A nanobody against the Holliday junction resolvase RusA

Our target was the Holliday junction resolvase RusA from Carboxydocella: MSCGKEVFEFVVPGRPVPAVRMTQRGKFVKERAQQYLAYKEAVAWYAVRAGVRRINGPVAVEIIIHLADKKAGDWDNYGKAITDALNKVAYKDDRQIVDGRVIKRLCDKGEERAEVRIWKVEEVEQCG

The starting nanobody, numbered sequentially rather than by an antibody scheme, was: EVQLVESGGGLVQAGGSLRLSCVASGITVSTSSLAWYRQPPGNERDWVATIAPYIELYADSVKGRFTVSRDNAKNTLYLQMNSLEPEDTATYYCWDFDTRIWGQGTLVTVSS

Here is the predicted structure of the unmutated complex.
């Protein structure tokens, strides 16, 4: 009866890192690029630890970014880091994401993290 | 075929050190995400440490005492275990992220 769906949930501890745009020239931003690549590796690892499996078809994702300061960057760059990291982990390609939500929250120092929920999008169904 | 073979386990007194090895074939350690797990007697497997091209991660219980590393020329993953405690007694396994393959394990016994 329920319209239950499998929802993958996991937490990435530590301060979220926003996506870094690679320029055509490649660059002198090696430290920021390495931090971003390391964060993507961490996201993928925590997803696999939580039992995240590859979804075929359309995907929804919800990401809550917890940061301890008000000078944090744009919410969409934080979301992009995580959705890019989940390519080949939660889905083949992030173009499968048809419903994405990123929420920034202020948190206490020491509580910085990203909370991630991922599920397959189904056609509207009658529960009954 | 991917194989992971652990070695280096044994009996050691509390406070001692031990270095475990995991020799890999069928994958390239330098570009892989690899982990150490351990299974204490009568318990489930617990994550210990992870190494990938850009990160190293450690379980809180081993942070500061254990170090994961690799030797790319030997295609080998290491776990250096210092300040060993009786609670570290377990069979230690290496694991490959992409293939989900486990090694067969090496037993570490820490006596008080």
């Amino acid at each position: 009866m329920s319209c239950g769906k499998e929802v993958f949930e996991f937490v990435v501890p530590g301060r979220p890192v926003p996506a870094v745009r690679m320029t055509q020239r490649g660059k002198f931003v090696k430290e920021r690029a390495q931090q971003y690549l390391a964060y993507k590796e961490a996201v993928a690892w925590y997803a696999v630890r939580a039992g995240v499996r590859r979804i075929n078809g359309p995907v929804a994702v919800e990401i809550i970014i917890h940061l301890a300061d008000k000078k944090a960057g744009d919410w969409d760059n934080y979301g992009k880091a995580i959705t890019d990291a989940l390519n080949k982990v939660a889905y083949k390609d992030d173009r499968q994401i048809v419903d994405g939500r990123v929420i920034k929250r202020l948190c206490d120092k020491g509580e910085e993290r990203a909370e991630v929920r991922i599920w397959k999008v189904e056609e509207v169904e009658q529960c009954g | 075929e991917v194989q992971l073979v652990e070695s280096g386990g044994g009996l050691v007194q509390a406070g001692g050190s031990l270095r475990l090895s995991c020799v890999a074939s069928g994958i390239t350690v330098s570009t892989s995400s690899l982990a150490w797990y351990r299974q204490p007697p009568g318990n489930e497997r617990d994550w210990v440490a992870t190494i990938a091209p850009y990160i190293e991660l450690y379980a809180d219980s081993v942070k500061g005492r254990f170090t994961v590393s690799r030797d790319n020329a030997k295609n080998t993953l290491y776990l250096q275990m210092n300040s060993l405690e009786p609670e570290d007694t377990a069979t230690y396994y290496c694991w490959d992220f992409d293939t989900r393959i486990w090694g067969q394990g090496t037993l570490v016994t820490v006596s008080s």

Every structure and binding effect here came from computation, not measurement.

1. The Thr50Glu/Tyr54Phe variant was predicted to bind far worse than its parent, the starting nanobody. In the parent's CDR2, Thr50 lay against the target's Trp45, while Tyr54 covered target Leu37, Ala38 and Glu41. The variant could not be placed reliably, so we can only infer a cause. Putting a charge beside the largely nonpolar Trp45 may have cost more than removing the tyrosine hydroxyl.

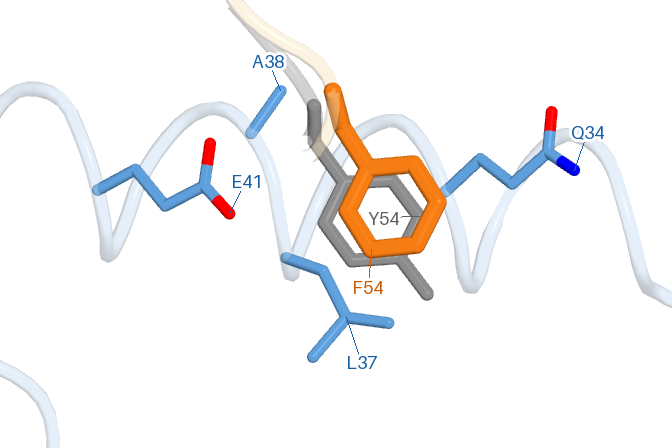
Tyr54Phe laid onto the parent's pose near target Leu37, Ala38 and Glu41, with the old side chain gray, the new one orange and target residues blue. In every panel, a dashed line is a polar contact in that particular model; the text goes by what most predictions agree on, which may be fewer bonds.

2. Introduced into the binder, Ala52Ser/Tyr54Asp/Ile55Leu/Phe97Tyr severely compromised the predicted affinity, and no dependable complex emerged. The three CDR2 residues had all contacted the target's Glu41, and Phe97 in CDR3 had rested on target Ala44, Trp45 and Val48. Aspartate at 54 would trade a broad ring for a negative charge next to Glu41, a plausible source of repulsion.

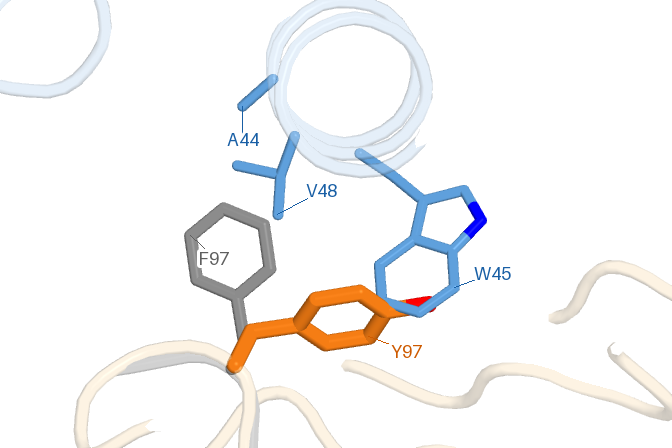
Phe97Tyr laid onto the parent's pose, with target Ala44, Trp45 and Val48.

3. The binder with Ile55Phe/Phe97Tyr was a weaker predicted hit than the parent. Phe55 kept the backbone hydrogen bond to the target's Glu41 and reached target Trp45, but gave up target Ala38. Meanwhile, the binder's Tyr97 and its unchanged Leu57 both lost contact with Trp45. Apparently, one new ring against that tryptophan did not repay the packing lost around it.

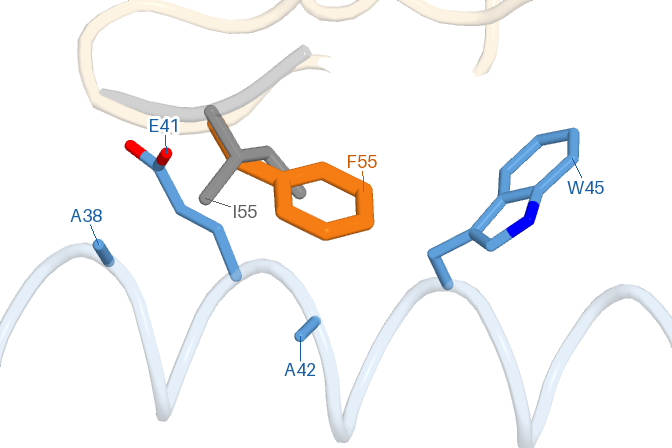
Ile55Phe with target Ala38, Glu41, Ala42 and Trp45.

4. For Ala35Trp/Thr50Trp/Pro53Phe/Tyr54Val, the computed verdict was strongly detrimental. The binder's Ala35, in CDR1, and Thr50 had both met the target's Trp45, while Pro53 and Tyr54 had met target Glu41. With no trustworthy model of the new complex, crowding remained a guess: two added tryptophans may have left no room for the target's own.

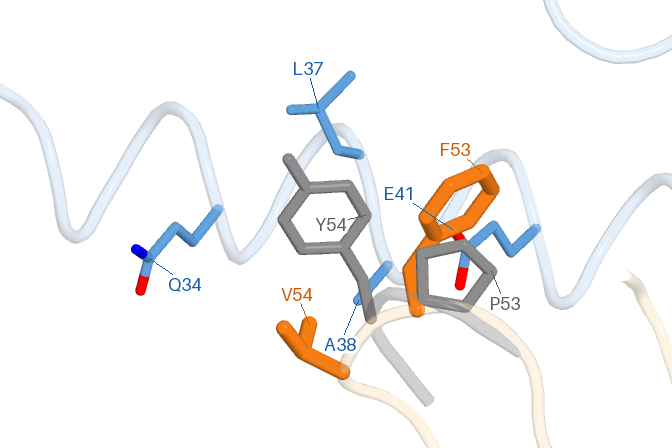
Tyr54Val and Pro53Phe laid onto the parent's pose, with target Gln34, Leu37, Ala38 and Glu41.

5. The Thr50Ile/Pro53Arg/Tyr54Asn/Arg100Val variant, set against the parent, was predicted to be a much weaker binder, and its placement was uncertain. The binder's Arg100, in CDR3, had only grazed target Val48, so the CDR2 mutations were likelier suspects. Isoleucine removed the hydroxyl beside target Trp45, and asparagine offered less surface than tyrosine to target Leu37 and Ala38.

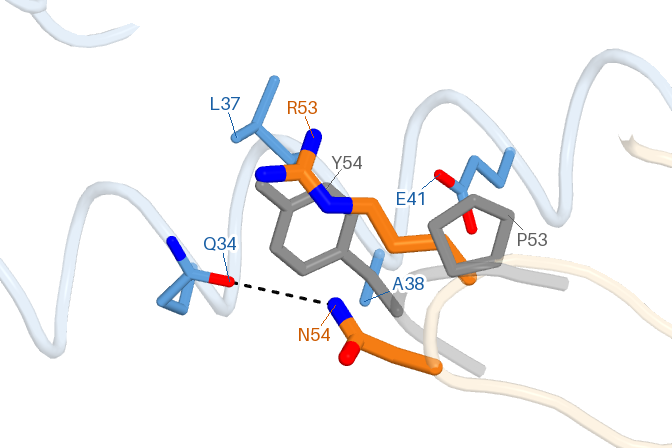
Tyr54Asn and Pro53Arg with target Gln34, Leu37, Ala38 and Glu41.

6. Grafting Pro53Lys/Tyr54His/Ile55Gly/Phe97Met onto the parent greatly loosened its predicted grip and left no credible binding arrangement. The binder's Ile55 had covered target Ala38, Glu41 and Ala42, and glycine has no side chain to do that. Losing proline while gaining glycine may also have made CDR2 too flexible, although we could not separate the four mutations.

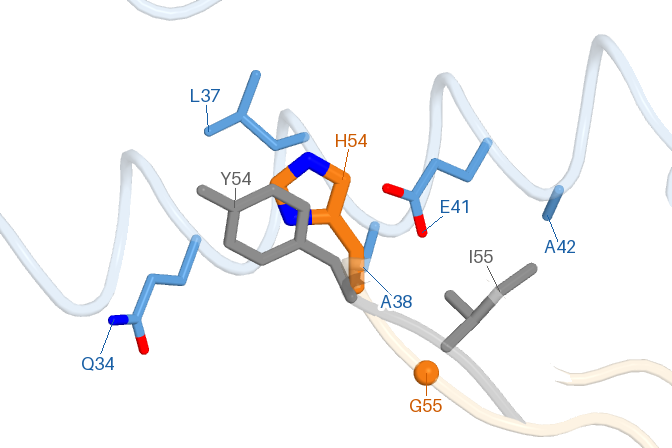
Tyr54His and Ile55Gly laid onto the parent's pose, with target Leu37, Ala38, Glu41 and Ala42.

7. The Leu57Ile/Phe97Gln variant was a far worse binder than the parent in the prediction, with no settled position on the target. The binder's Leu57 in CDR2 had contacted target Trp45 and Tyr46, and Phe97 had also lain against Trp45. Both mutations thus disturbed that tryptophan's surroundings, and a polar amide probably suited the nonpolar patch at target Ala44 and Val48 poorly.

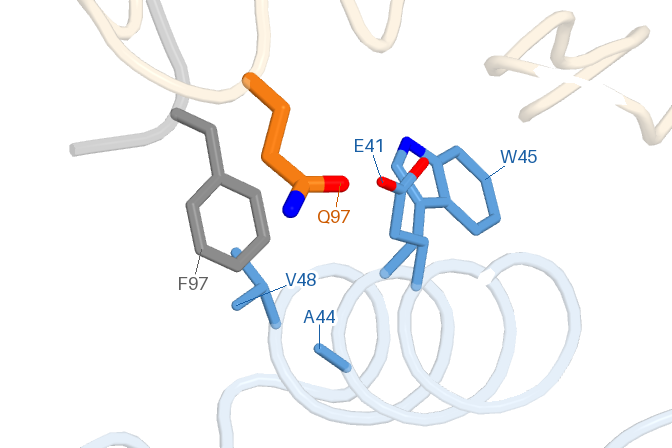
Phe97Gln with target Glu41, Ala44, Trp45 and Val48.

8. With Ala52Arg/Pro53His/Tyr54Asn/Arg100Ile, the expected affinity fell sharply. Binder residues 52 to 54 had all been in contact with the target's Glu41. Arginine might in principle pair with that acid, but the model offered no reliable complex to show it. Rebuilding three consecutive residues may have distorted the loop.

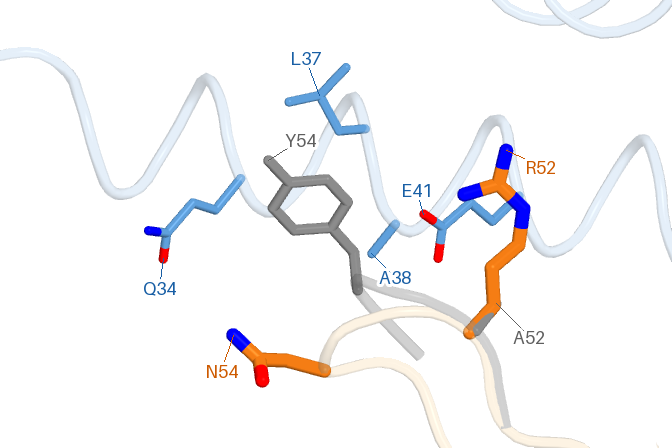
Tyr54Asn and Ala52Arg laid onto the parent's pose, with target Gln34, Leu37, Ala38 and Glu41.

9. The binder carrying Ala35Tyr/Pro53Leu/Tyr54Lys/Leu57Tyr came out as a much weaker predicted hit. Binder positions 35 and 57 had flanked the target's Trp45, and 53 and 54 had adjoined target Glu41, so both parts of the site were altered together. The resulting complex was too uncertain to implicate any one mutation.

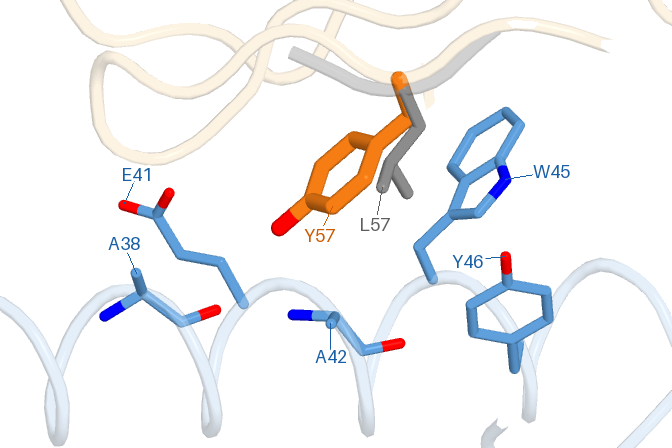
Leu57Tyr laid onto the parent's pose, with target Ala42, Trp45 and Tyr46.

10. The computed verdict on Leu57Phe/Phe97Tyr was heavily detrimental, with no convincing docked structure. Both original binder residues had touched the target's Trp45, and both replacements were larger. Tyr97 had now appeared in three losing variants, hinting that its hydroxyl was unwelcome, but it was never tested alone.

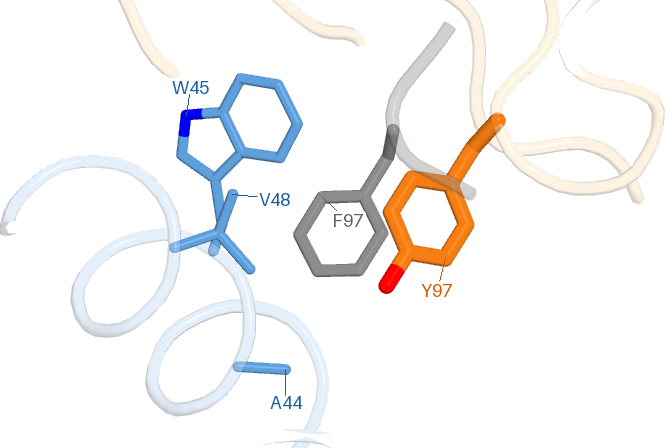
Phe97Tyr with target Ala44, Trp45 and Val48.

11. Set against the parent, Leu57Val/Phe97Ser was predicted to bind far more weakly and could not be positioned with confidence. Here both side chains shrank. Valine would reach less far toward target Trp45 and Tyr46, and serine would leave target Ala44, Trp45 and Val48 less covered, so lost hydrophobic burial was a reasonable explanation.

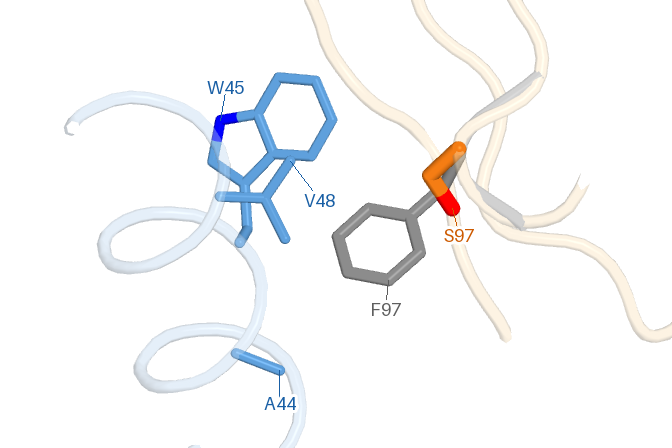
Phe97Ser laid onto the parent's pose, with target Ala44, Trp45 and Val48.

12. Grafting on Ala52Leu/Tyr54His/Thr99Ser/Arg100Asp left the predicted grip about unchanged, and the parent stayed. His54 preserved the tyrosine's contacts and added a hydrogen bond to the target's Glu41, which Leu52 still touched. The binder's Leu57 gained target Ala42, but its Ile55 lost both Ala42 and Glu41, including the backbone bond. Neither Ser99 nor Asp100 engaged the target steadily. Gains and losses seemed to cancel.

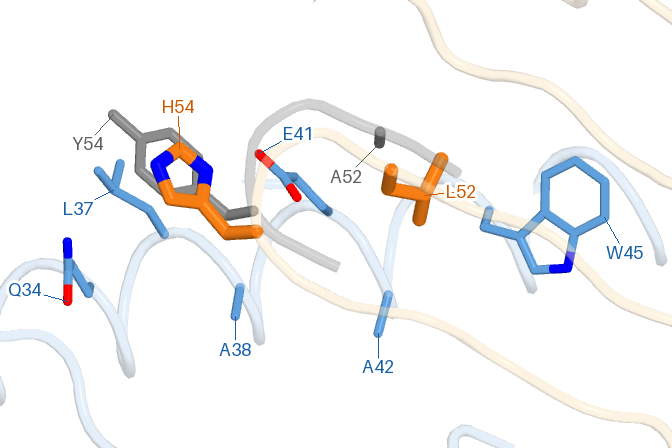
Tyr54His and Ala52Leu with target Leu37, Ala38, Glu41, Ala42 and Trp45.

13. The Pro53Glu/Tyr54Arg/Ile55Leu/Phe97Leu variant was a better predicted binder and became the parent. The binder's new Arg54 formed a salt bridge with target Glu41 and a hydrogen bond to target Gln34, while still covering Leu37 and Ala38. Leu55 stayed against target Glu41 and Ala42, and Leu97 against target Trp45 and Val48. The binder's Arg100 now lay on Val48 and bonded to the backbone of target Val52. Together these gains may have outweighed placing the binder's Glu53 near the like-charged Glu41.

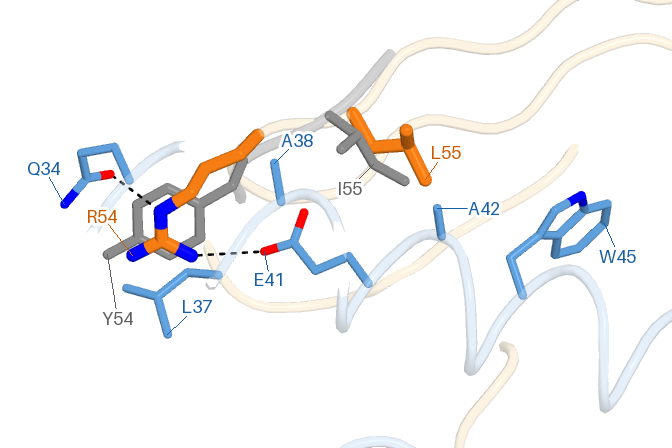
Tyr54Arg and Ile55Leu with target Gln34, Leu37, Ala38, Glu41 and Ala42.

14. Introducing Arg54His/Asp98Tyr improved the predicted affinity again, and both mutations were carried forward. Histidine gave up the salt bridge and target Gln34, but hydrogen-bonded to target Glu41 and kept the contacts with Leu37 and Ala38. In CDR3, Asp98 had made no steady contact, whereas Tyr98 reached Lys88 and Val89 in a target loop. That extra buried surface was a plausible source of the gain, though neither mutation was isolated.

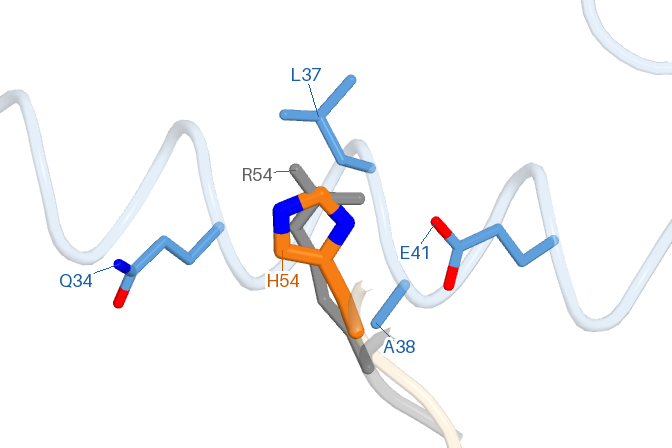
Arg54His with target Gln34, Leu37, Ala38 and Glu41.

15. The binder with Glu53Lys/Leu97Phe/Tyr98Asp/Arg100Glu was a weaker predicted hit than this new parent. Its charges looked attractive, but Lys53 hardly reached target Glu41, although Glu100 did form a salt bridge with the target's Arg54. The binder shifted: Phe97 left target Val48 and took over Lys88 and Val89, while Asp98 only brushed Lys88. The binder's His54 lost target Leu37 and its backbone bond to Glu41, which may have cost more than the new contacts returned.

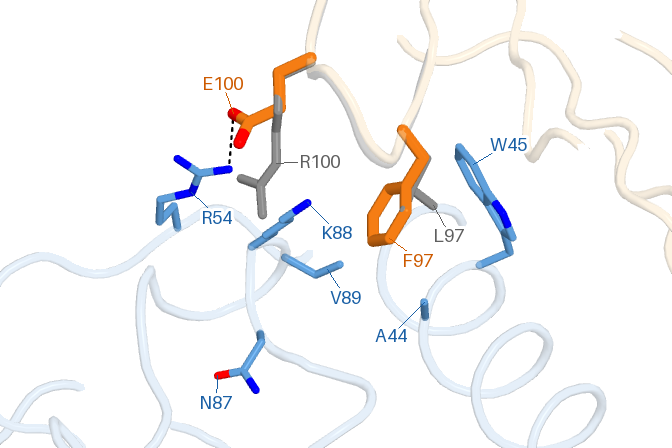
Leu97Phe and Arg100Glu, the old binder laid onto the new pose, with target Ala44, Trp45, Arg54, Lys88 and Val89.

16. For Ala35Tyr/Leu57Phe/Tyr58Ile/Arg100Gln, the computed verdict was beneficial, and this variant became the parent. Tyr35 spanned target Trp45 and Val48, Phe57 met Trp45, and the binder's Thr50 gained a hydrogen bond to it, while binder Tyr37, Trp95 and Leu97 withdrew from it. Gln100 left target Val48 and Val52 for target Arg54, and Ile58 made no steady contact. The binder's Glu53 also gained a backbone bond to target Glu41. Tyr35 and Phe57 had each appeared in an earlier losing variant, so their value probably depended on their neighbours.

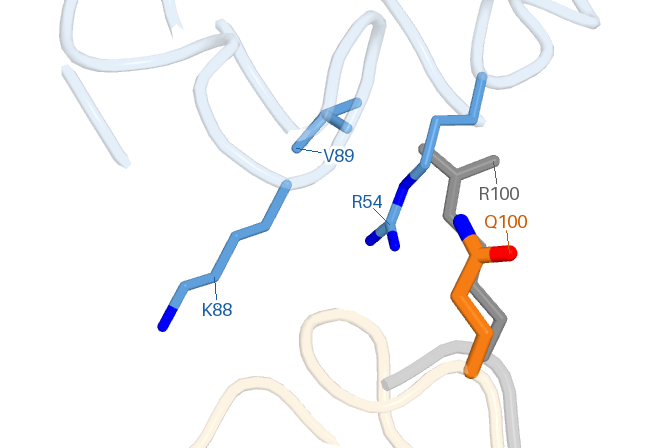
Arg100Gln, the old binder laid onto the new pose, with target Arg54, Lys88 and Val89.

17. The Glu53Asp/Leu55Ile/Phe57Tyr/Tyr98Asn variant was predicted to be a far weaker binder than the parent, with no reliable complex. The three CDR2 mutations were chemically modest, but affected residues touching target Glu41 or Trp45. Tyr98 had lain against target Lys88 and bonded through its backbone to the target's Arg54, and asparagine may have been too small to hold that arrangement.

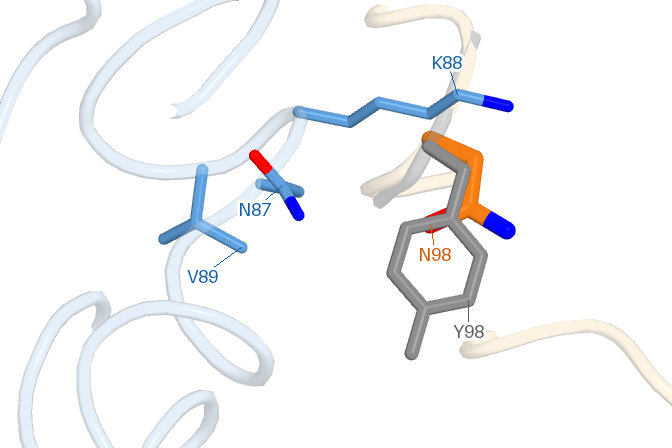
Tyr98Asn laid onto the parent's pose, with target Asn87, Lys88 and Val89.

18. Grafting His54Leu/Leu55Glu/Phe57Leu/Gln100Lys onto the parent drastically loosened its predicted grip, and its placement became doubtful. Leucine could not reproduce the side-chain hydrogen bond available to His54 at target Glu41. Glu55 would bring an acid beside that same glutamate, and Lys100 a positive charge toward the target's Arg54. Either repulsion could have contributed, as could losing the ring against target Trp45.

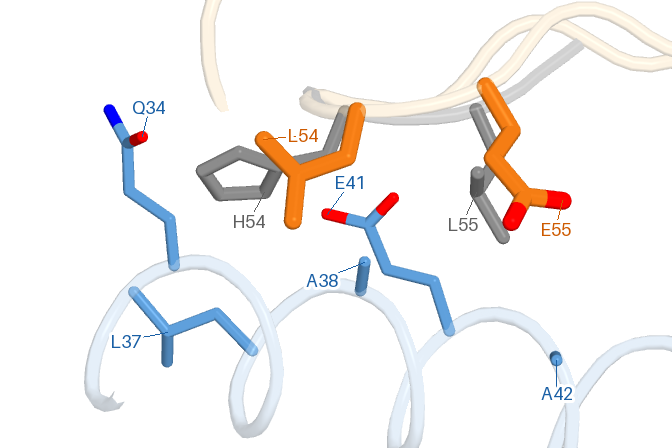
His54Leu and Leu55Glu laid onto the parent's pose, with target Leu37, Ala38, Glu41 and Ala42.

19. The Phe57Leu/Tyr98Asp variant was a far worse predicted binder than the parent, although both residues came from the starting nanobody. Leu57 touched target Ala38 instead of Trp45. Asp98 made only glancing contact with target Lys88 and lost the backbone bond to the target's Arg54. At least one of the two rings evidently mattered in this setting.

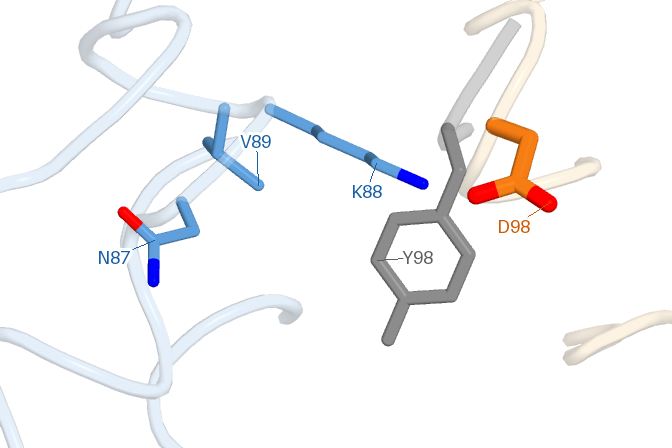
Tyr98Asp with target Asn87, Lys88 and Val89.

The best design overall was variant 16, which accumulated the mutations of variants 13, 14 and 16. It had a confidently modelled interface and was predicted to bind far better than the start: EVQLVESGGGLVQAGGSLRLSCVASGITVSTSSLYWYRQPPGNERDWVATIAEHLEFIADSVKGRFTVSRDNAKNTLYLQMNSLEPEDTATYYCWDLYTQIWGQGTLVTVSS

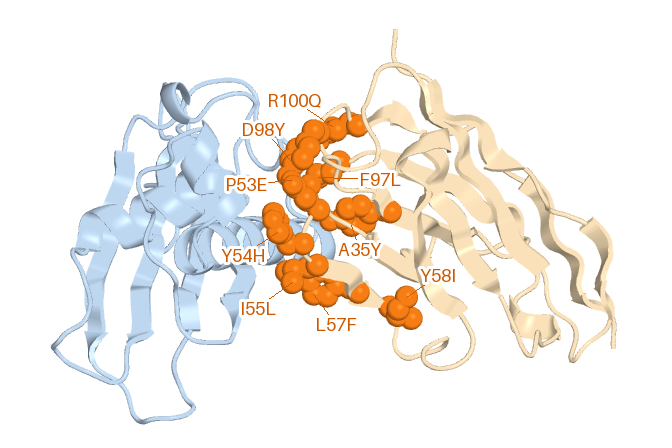
The final complex, with the target pale blue, the binder pale orange and side chains that differ from the start as orange spheres.

So what did this target want? The predictions favored a binder that enclosed Trp45 on the target's helical face. Aromatic side chains at binder positions 35 and 57, with the framework's Trp47, supplied the packing, and the small, polar Thr50 supplied a hydrogen bond. Nearby, binder Trp95 covered target Val48, and a hydrophobic Leu97 reached target Val89.

At the target's Glu41, the predictions favored CDR2 backbone hydrogen bonds, a hydrogen-bond donor such as histidine or arginine at 54 that also covered target Leu37 and Ala38, and an aliphatic residue at 55 over target Ala38 and Ala42. At the target's loops, they favored tyrosine at binder position 98 against Lys88 and accepted a neutral glutamine at 100 beside target Arg54.

They disfavored variants with acids at binder positions 54 or 55, replacements for Thr50, polar residues at 97, or a small polar residue in place of Tyr98. Charge alone was a poor guide, since the binder's Glu53 was tolerated beside target Glu41. Because every variant combined mutations, these preferences remain inferences about combinations.